The starting design is a 72-residue minibinder that lays two helices across the strands and nearby loops of its target, bifunctional nicotinamide mononucleotide adenylyltransferase/ADP-ribose pyrophosphatase from Pseudomonadota.

Target: MNYPRVGIGVLIFNNNKLLLGQRLGEHGHLTWGPPGGHLELGETFEMCAIRETQEETGLIISSPKVVAITNDVFDKERKHYVSIFLKAEYPSNQAIHIMEHDKVISWQWFSLHSLPEPLFLPLEHLIQEGYFMHNKGVTQYSSY

Starting design: DKDKDKKDKDKKDEEIWKKQLKLVIKAIKELIDNGKANKKSLKKVIKALIQWFKGHGPEYAKELQKLLKLLQ

Computed backbone of the complex, before any changes:
Amino acid sequence: MNYPRVGIGVLIFNNNKLLLGQRLGEHGHLTWGPPGGHLELGETFEMCAIRETQEETGLIISSPKVVAITNDVFDKERKHYVSIFLKAEYPSNQAIHIMEHDKVISWQWFSLHSLPEPLFLPLEHLIQEGYFMHNKGVTQYSSY
Amino acid sequence: DKDKDKKDKDKKDEEIWKKQLKLVIKAIKELIDNGKANKKSLKKVIKALIQWFKGHGPEYAKELQKLLKLLQ
């Protein structure tokens, strides 16, 4: 029996910009998605978010909070994920690194009104459900 | 004994899987209770989990059905 996998996505914000990386891998190859990965034995979602963020970017985040859950079926890859999204603020004065060159090409900040394409399927679903764009006429825009 | 080792591994994997999906159910409840639920997204997740648990833990499927009703 194939079980739906539990995936973690970490939405890291810096003045209304979202951290995304272009993925390398079996599913979501070359799509843009947040830091994340699979839940390990004995982990909470928060522990996984902290661990995966550090492993992939070098960032040490604190107090990530669950904000959304999506159901994500990758038909071509025959994978099924339930994706848990946690929100965290960018820890100021920390550099972002490409820690796992076999998993991500680069990390970049994107304005929420100018997200890259294509998006990692769970992130695309999150956006389609209206998570980011409820206040489209009042966009919080960084001067960066 | 290889057969015993495989059976113990399969039981351990099932326990991990069930614990992870219980954490998902808990997260769903917290999002509903906090009023931060995205109803459309959560309904999709709950429906998928109900289908799974019907064969692997009917008590969890019943719990999820109650949660689905709260969102409608």

All structures and outcomes here are computed predictions of the interface, not measurements. Residues are the binder's unless marked as the target's.

On the first helix, Val24 sits among target Val6, Phe45, Val82 and Ile84, while Leu31 lies along target Val66 to Ile69. On the second, Lys44 forms a salt bridge with target Glu129, and Trp52 rests against target Tyr3 and Pro4. Each variant is built from, and compared with, the best design so far.

Problem: Does E14M+L21R+A27F leave binding intact?

Solution: No, it is predicted to impair binding severely. Ala27 touches only target Phe45, whereas Phe27 also reaches target Val66 and Ile84. The binder shifts, and Leu31 loses target Val67 and Ala68. The larger ring may act as a wedge, though the other swaps could contribute.

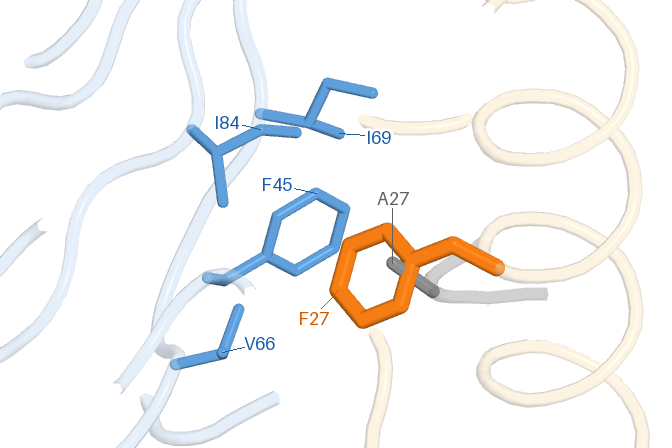
A27F, with the old side chain gray, the new one orange, and target Phe45, Val66 and Ile84 blue. These views use one predicted model apiece and draw its polar contacts as dashes; a bond that most other predictions lack is treated as absent in the text.

Problem: Would E14L+I28R+K36L+K40R be a stronger or a weaker candidate for binding?

Solution: Much weaker, the prediction suggests. No reliable placement emerges, so contacts cannot explain why. Ile28 originally grazes target Ile69, a nonpolar neighbor that may suit arginine poorly.

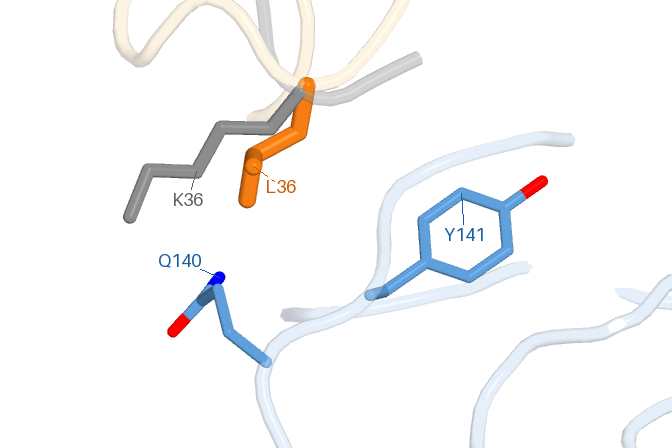
K36L, shown with target Gln140 and Tyr141.

Problem: How does predicted affinity change with S41R+A48V+L49I?

Solution: It falls sharply. Arg41 gains a salt bridge to target Glu129 but gives up serine's hydrogen bond to the backbone of target Ile69. Leu42 also loses target Ile69, so the new charge pair may come at the cost of a close fit.

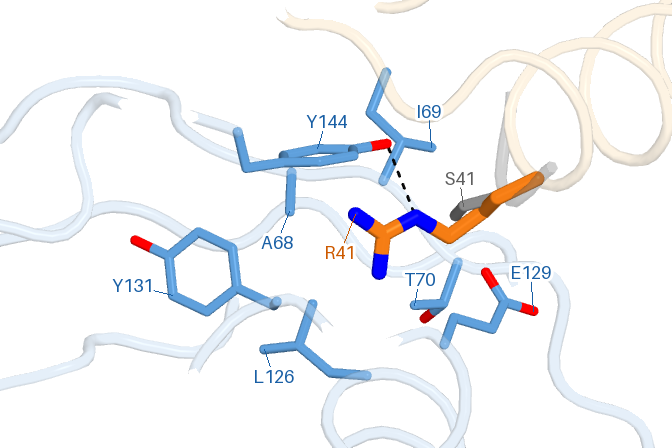
S41R, shown with target Ile69, Thr70 and Glu129.

Problem: Is L21E+L23F+L42I+L49M likely to make the binder stickier?

Solution: No, predicted binding is about unchanged, and the swaps are not kept. Phe23 meets target Phe45 as leucine does. New contacts with target Tyr3 and Arg5 may offset lost hydrogen bonds to the backbone of target Ile69 and Glu129.

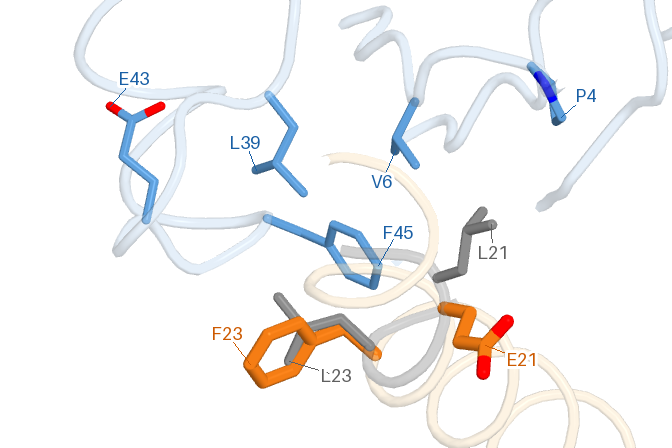
L23F and L21E, shown with target Pro4, Val6 and Phe45.

Problem: Is Q20M+K40A+W52Y likely to strengthen binding?

Solution: No, it is expected to weaken it. Met20 cannot reproduce glutamine's hydrogen bond to the backbone of target Leu39, and Ala40 no longer reaches target Glu129. Tyr52 leaves target Tyr3 but bonds to the backbone of target Asn2. No single swap can be blamed.

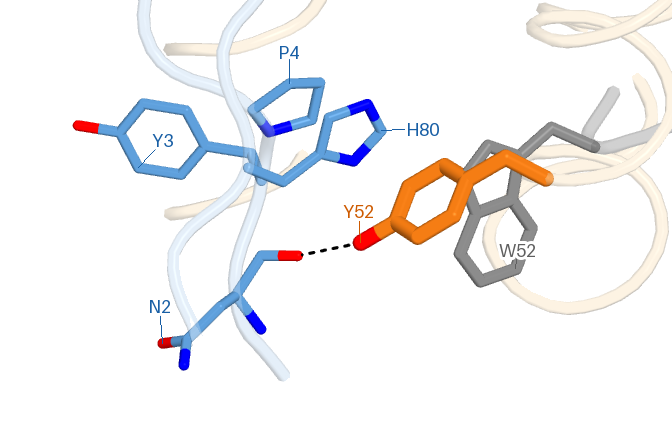
W52Y with target Asn2, Tyr3, Pro4 and His80, the old binder overlaid on the new pose.

Problem: Verdict on I16M+K40I+S41L+W52T?

Solution: Detrimental to predicted binding. Small Thr52 loses tryptophan's contact with target Tyr3 and only brushes target Pro4. Leu41, like arginine before it, forfeits the hydrogen bond to target Ile69.

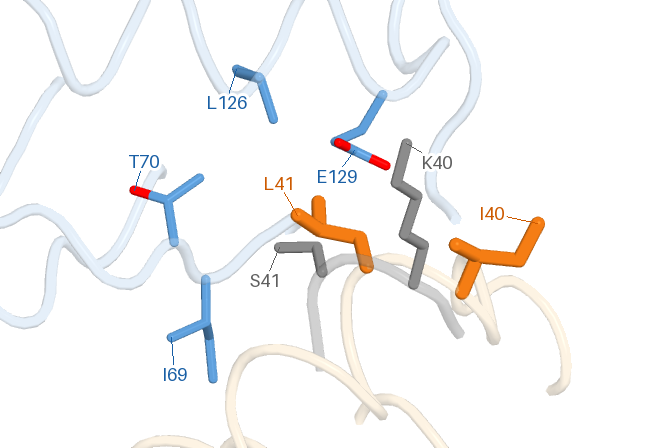
S41L and K40I, shown with target Ile69, Thr70 and Glu129.

Problem: Does W17M+L23M+W52Y+G57D leave binding intact?

Solution: Yes, and predicted binding improves, so all four swaps carry forward. Where Leu23 meets only target Phe45, flexible Met23 also reaches target Leu39 and Thr44. Met17 keeps target Tyr3 and adds target Arg5. This wider coverage may explain the gain, even though Gln20 loses its hydrogen bond. Tyr52 rests on target Tyr3, while Asp57 finds no lasting partner.

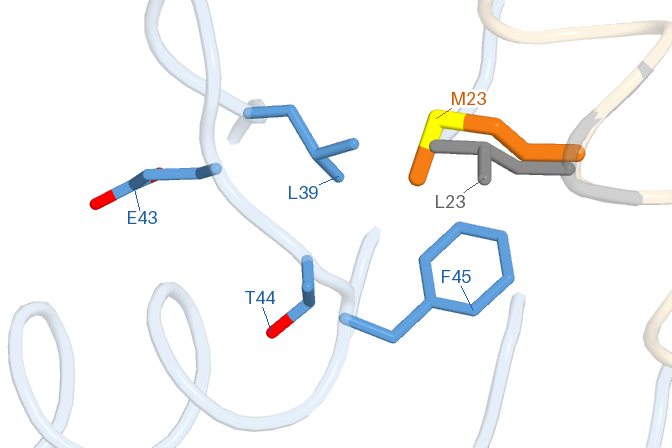
L23M, shown with target Leu39, Thr44 and Phe45.

Problem: Would L21Q+I28V+K44P+Y52S be a stronger or a weaker candidate?

Solution: Weaker, as modelled. Pro44 removes the salt bridge to target Glu129 and, lacking a backbone amide hydrogen, may disturb its helix. Gln21 lets go of target Pro4, and Ser52 touches that proline instead of target Tyr3.

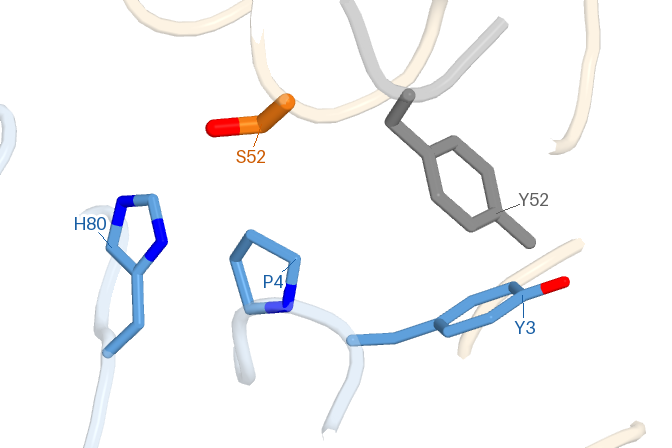
Y52S, shown with target Tyr3, Pro4 and His80.

Problem: What happens to predicted affinity with E14D+M23R+V24L+K36V?

Solution: It drops steeply, leaving no trustworthy complex to inspect. Arg23 may bring unwelcome charge toward target Leu39 and Phe45, and Leu24 may overfill valine's space, but both are inferences from the old contacts.

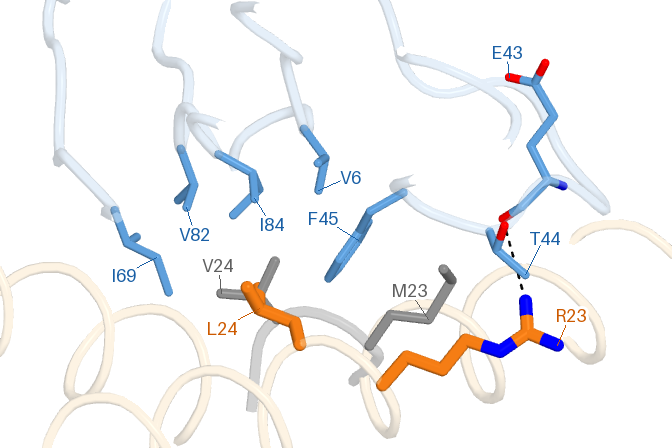
V24L and M23R, shown with target Val6, Phe45, Val82 and Ile84.

Problem: Is Q20N+L31H+K40R likely to make the binder stickier?

Solution: No, it is predicted to be far less sticky, and its position is uncertain. Leu31 covers the nonpolar stretch from target Val66 to Ile69, which polar histidine plausibly matches poorly. Shorter Asn20 might also fall short of target Val6 and Leu39.

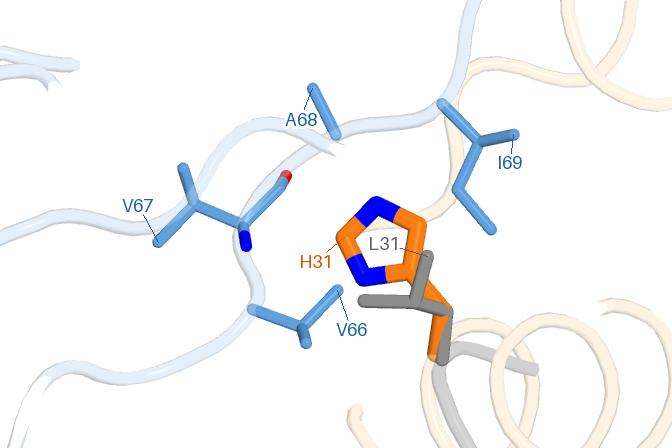
L31H, shown with target Val66 through Ile69.

Problem: Is M23L+V24T+K44A likely to strengthen binding?

Solution: No, modelled binding weakens. Thr24 resembles valine in shape but only skims its hydrophobic partners, perhaps because a hydroxyl is costly to bury. Leu23 gives up target Leu39 and Thr44, and Ala44 loses the salt bridge.

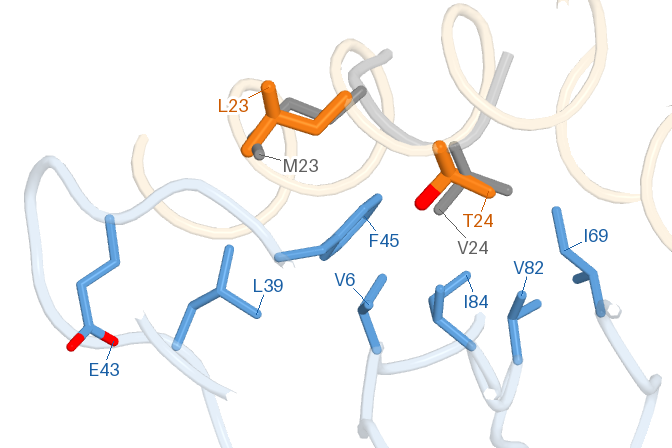
V24T and M23L, shown with target Val6, Leu39, Phe45 and Val82.

Problem: Verdict on Q20V+A27V+K40Y?

Solution: Highly detrimental in the prediction, with no dependable pose to reveal the cause. Valine is less comfortable in helices than glutamine or alanine, and enlarging Ala27 may again crowd target Phe45.

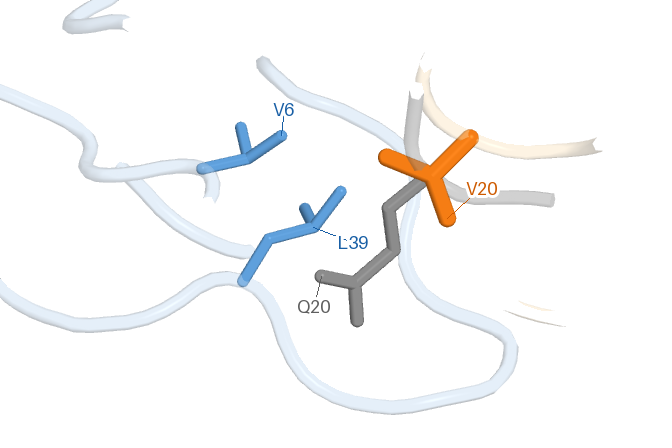
Q20V, shown with target Val6 and Leu39.

Problem: Does V24I+L31V+K36Q+A48P leave binding intact?

Solution: No, predicted binding suffers badly. The binder moves, Ile24 loses target Ile69 and Ile84, and shorter Val31 loses target Val66 and Val67. Pro48 touches target Asn71 but may kink the second helix.

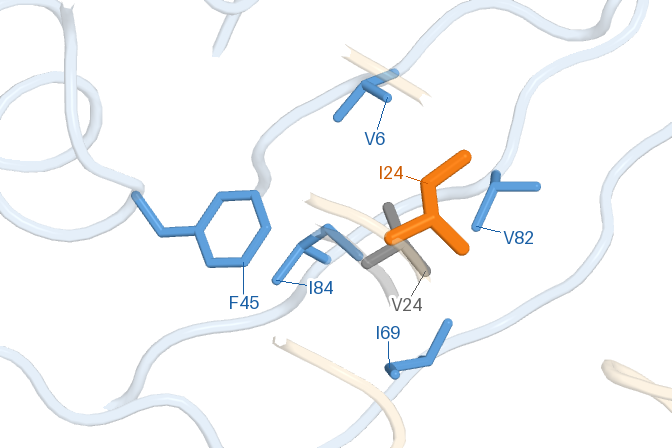
V24I, shown with target Val6, Ile69, Val82 and Ile84.

Problem: Would V24P+A27K+L42I+K44L be a stronger or a weaker candidate?

Solution: Far weaker, by prediction, and it cannot be placed reliably. Plausible causes include proline distorting the first helix, lysine replacing small Ala27 beside target Phe45, and Leu44 offering no charge to target Glu129.

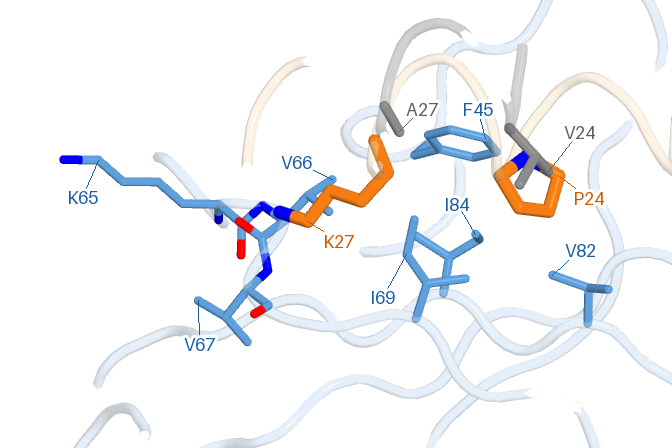
V24P and A27K with target Phe45, Val66 and Ile84, the variant overlaid on the earlier pose.

Problem: How does predicted affinity respond to L31I+A37Q+N38S?

Solution: It rises, and all three swaps carry forward. Ile31 still spans target Val66 to Ile69. In the loop, Ala37 has no regular partner, but Gln37 lies against target Ala68 and hydrogen-bonds to the backbone of target Ile69, a job suited to its long amide side chain. Ser38 trades a hydrogen bond to target Glu129 for contact with target His134. The binder also shifts, bringing Lys18 and Leu21 onto target Tyr3, so the credit cannot be divided.

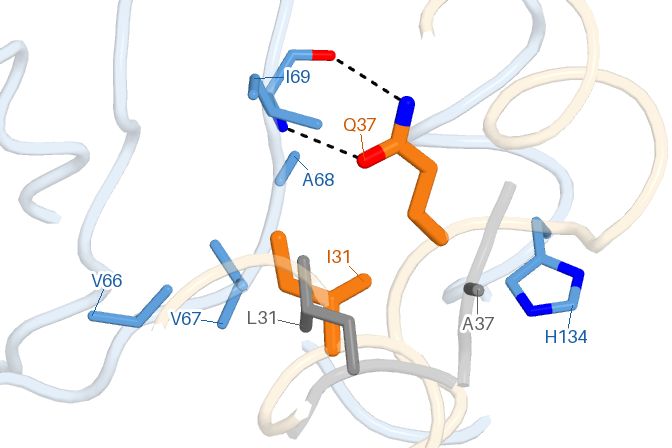
L31I and A37Q, shown with target Val66 through Ile69 and His134.

Problem: Is I31V+F53W+D57S likely to make the binder stickier?

Solution: No, it is expected to be less sticky. Val31, one carbon smaller, keeps only target Ile69. Trp53 largely loses phenylalanine's hold on target Tyr3 and Pro4, and Ser57 drops the hydrogen bond that Asp57 now makes to target Tyr3.

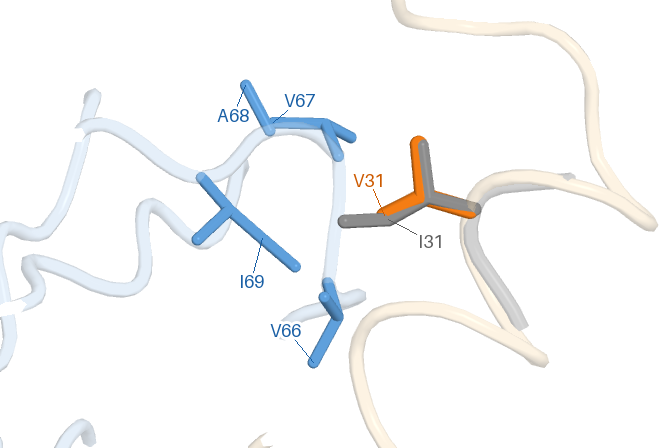
I31V, shown with target Val66 through Ile69.

Problem: Is I31L+K36L+V45I likely to strengthen binding?

Solution: No, computed binding weakens. Leu31 and Ile45 keep their predecessors' partners. Lys36, however, leans on target Val67 and makes a backbone hydrogen bond to target Asn135, whereas Leu36 only grazes the surface. That loss and a shift in pose may explain the decline.

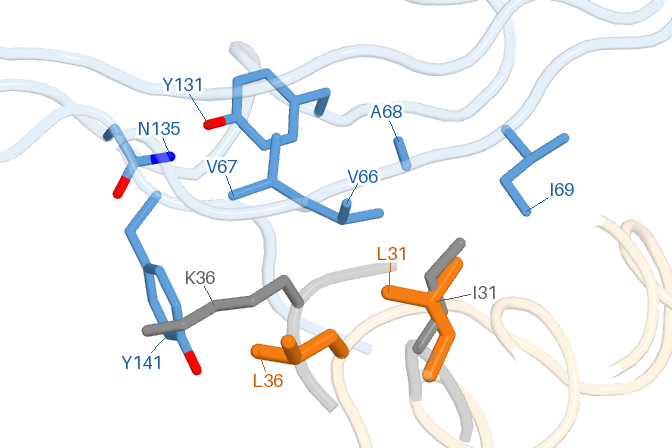
I31L and K36L, shown with target Val66, Val67 and Asn135.

The best design overall carries W17M+L23M+L31I+A37Q+N38S+W52Y+G57D. Its interface is modelled with confidence, and its predicted binding is far better than the starting design's.

Final design: DKDKDKKDKDKKDEEIMKKQLKMVIKAIKEIIDNGKQSKKSLKKVIKALIQYFKGHDPEYAKELQKLLKLLQ

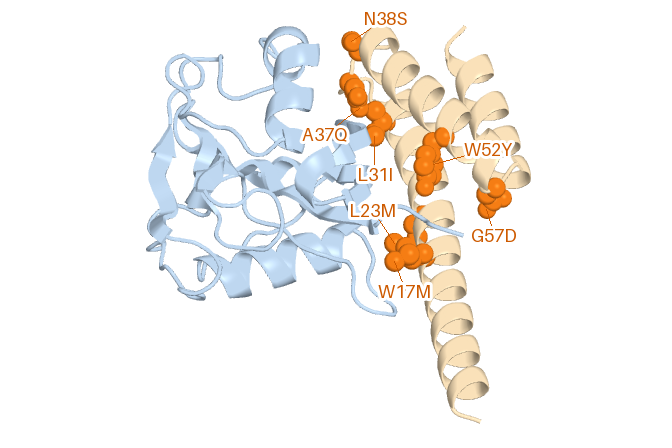
The final complex, with the target pale blue, the binder pale orange and the changed side chains as orange spheres.

Against this target, the predictions favor a closely sized hydrophobic face: flexible Met23 over target Leu39 and Phe45, compact Val24 against target Val6 and Val82, small Ala27, and isoleucine or leucine at position 31 along target Val66 to Ile69. Around it, they favor Gln37 bonding to the backbone of target Ile69, Lys36 beside target Val67, Lys44 pairing with target Glu129, and Met17, aromatic residues 52 and 53, and Asp57 gathered around the target's N-terminus.

Because the swaps come in groups, each preference remains an inference. The predictions argue against bulk at position 27, polar or shorter residues at 31, replacing Val24, small residues at 52, and proline in either helix.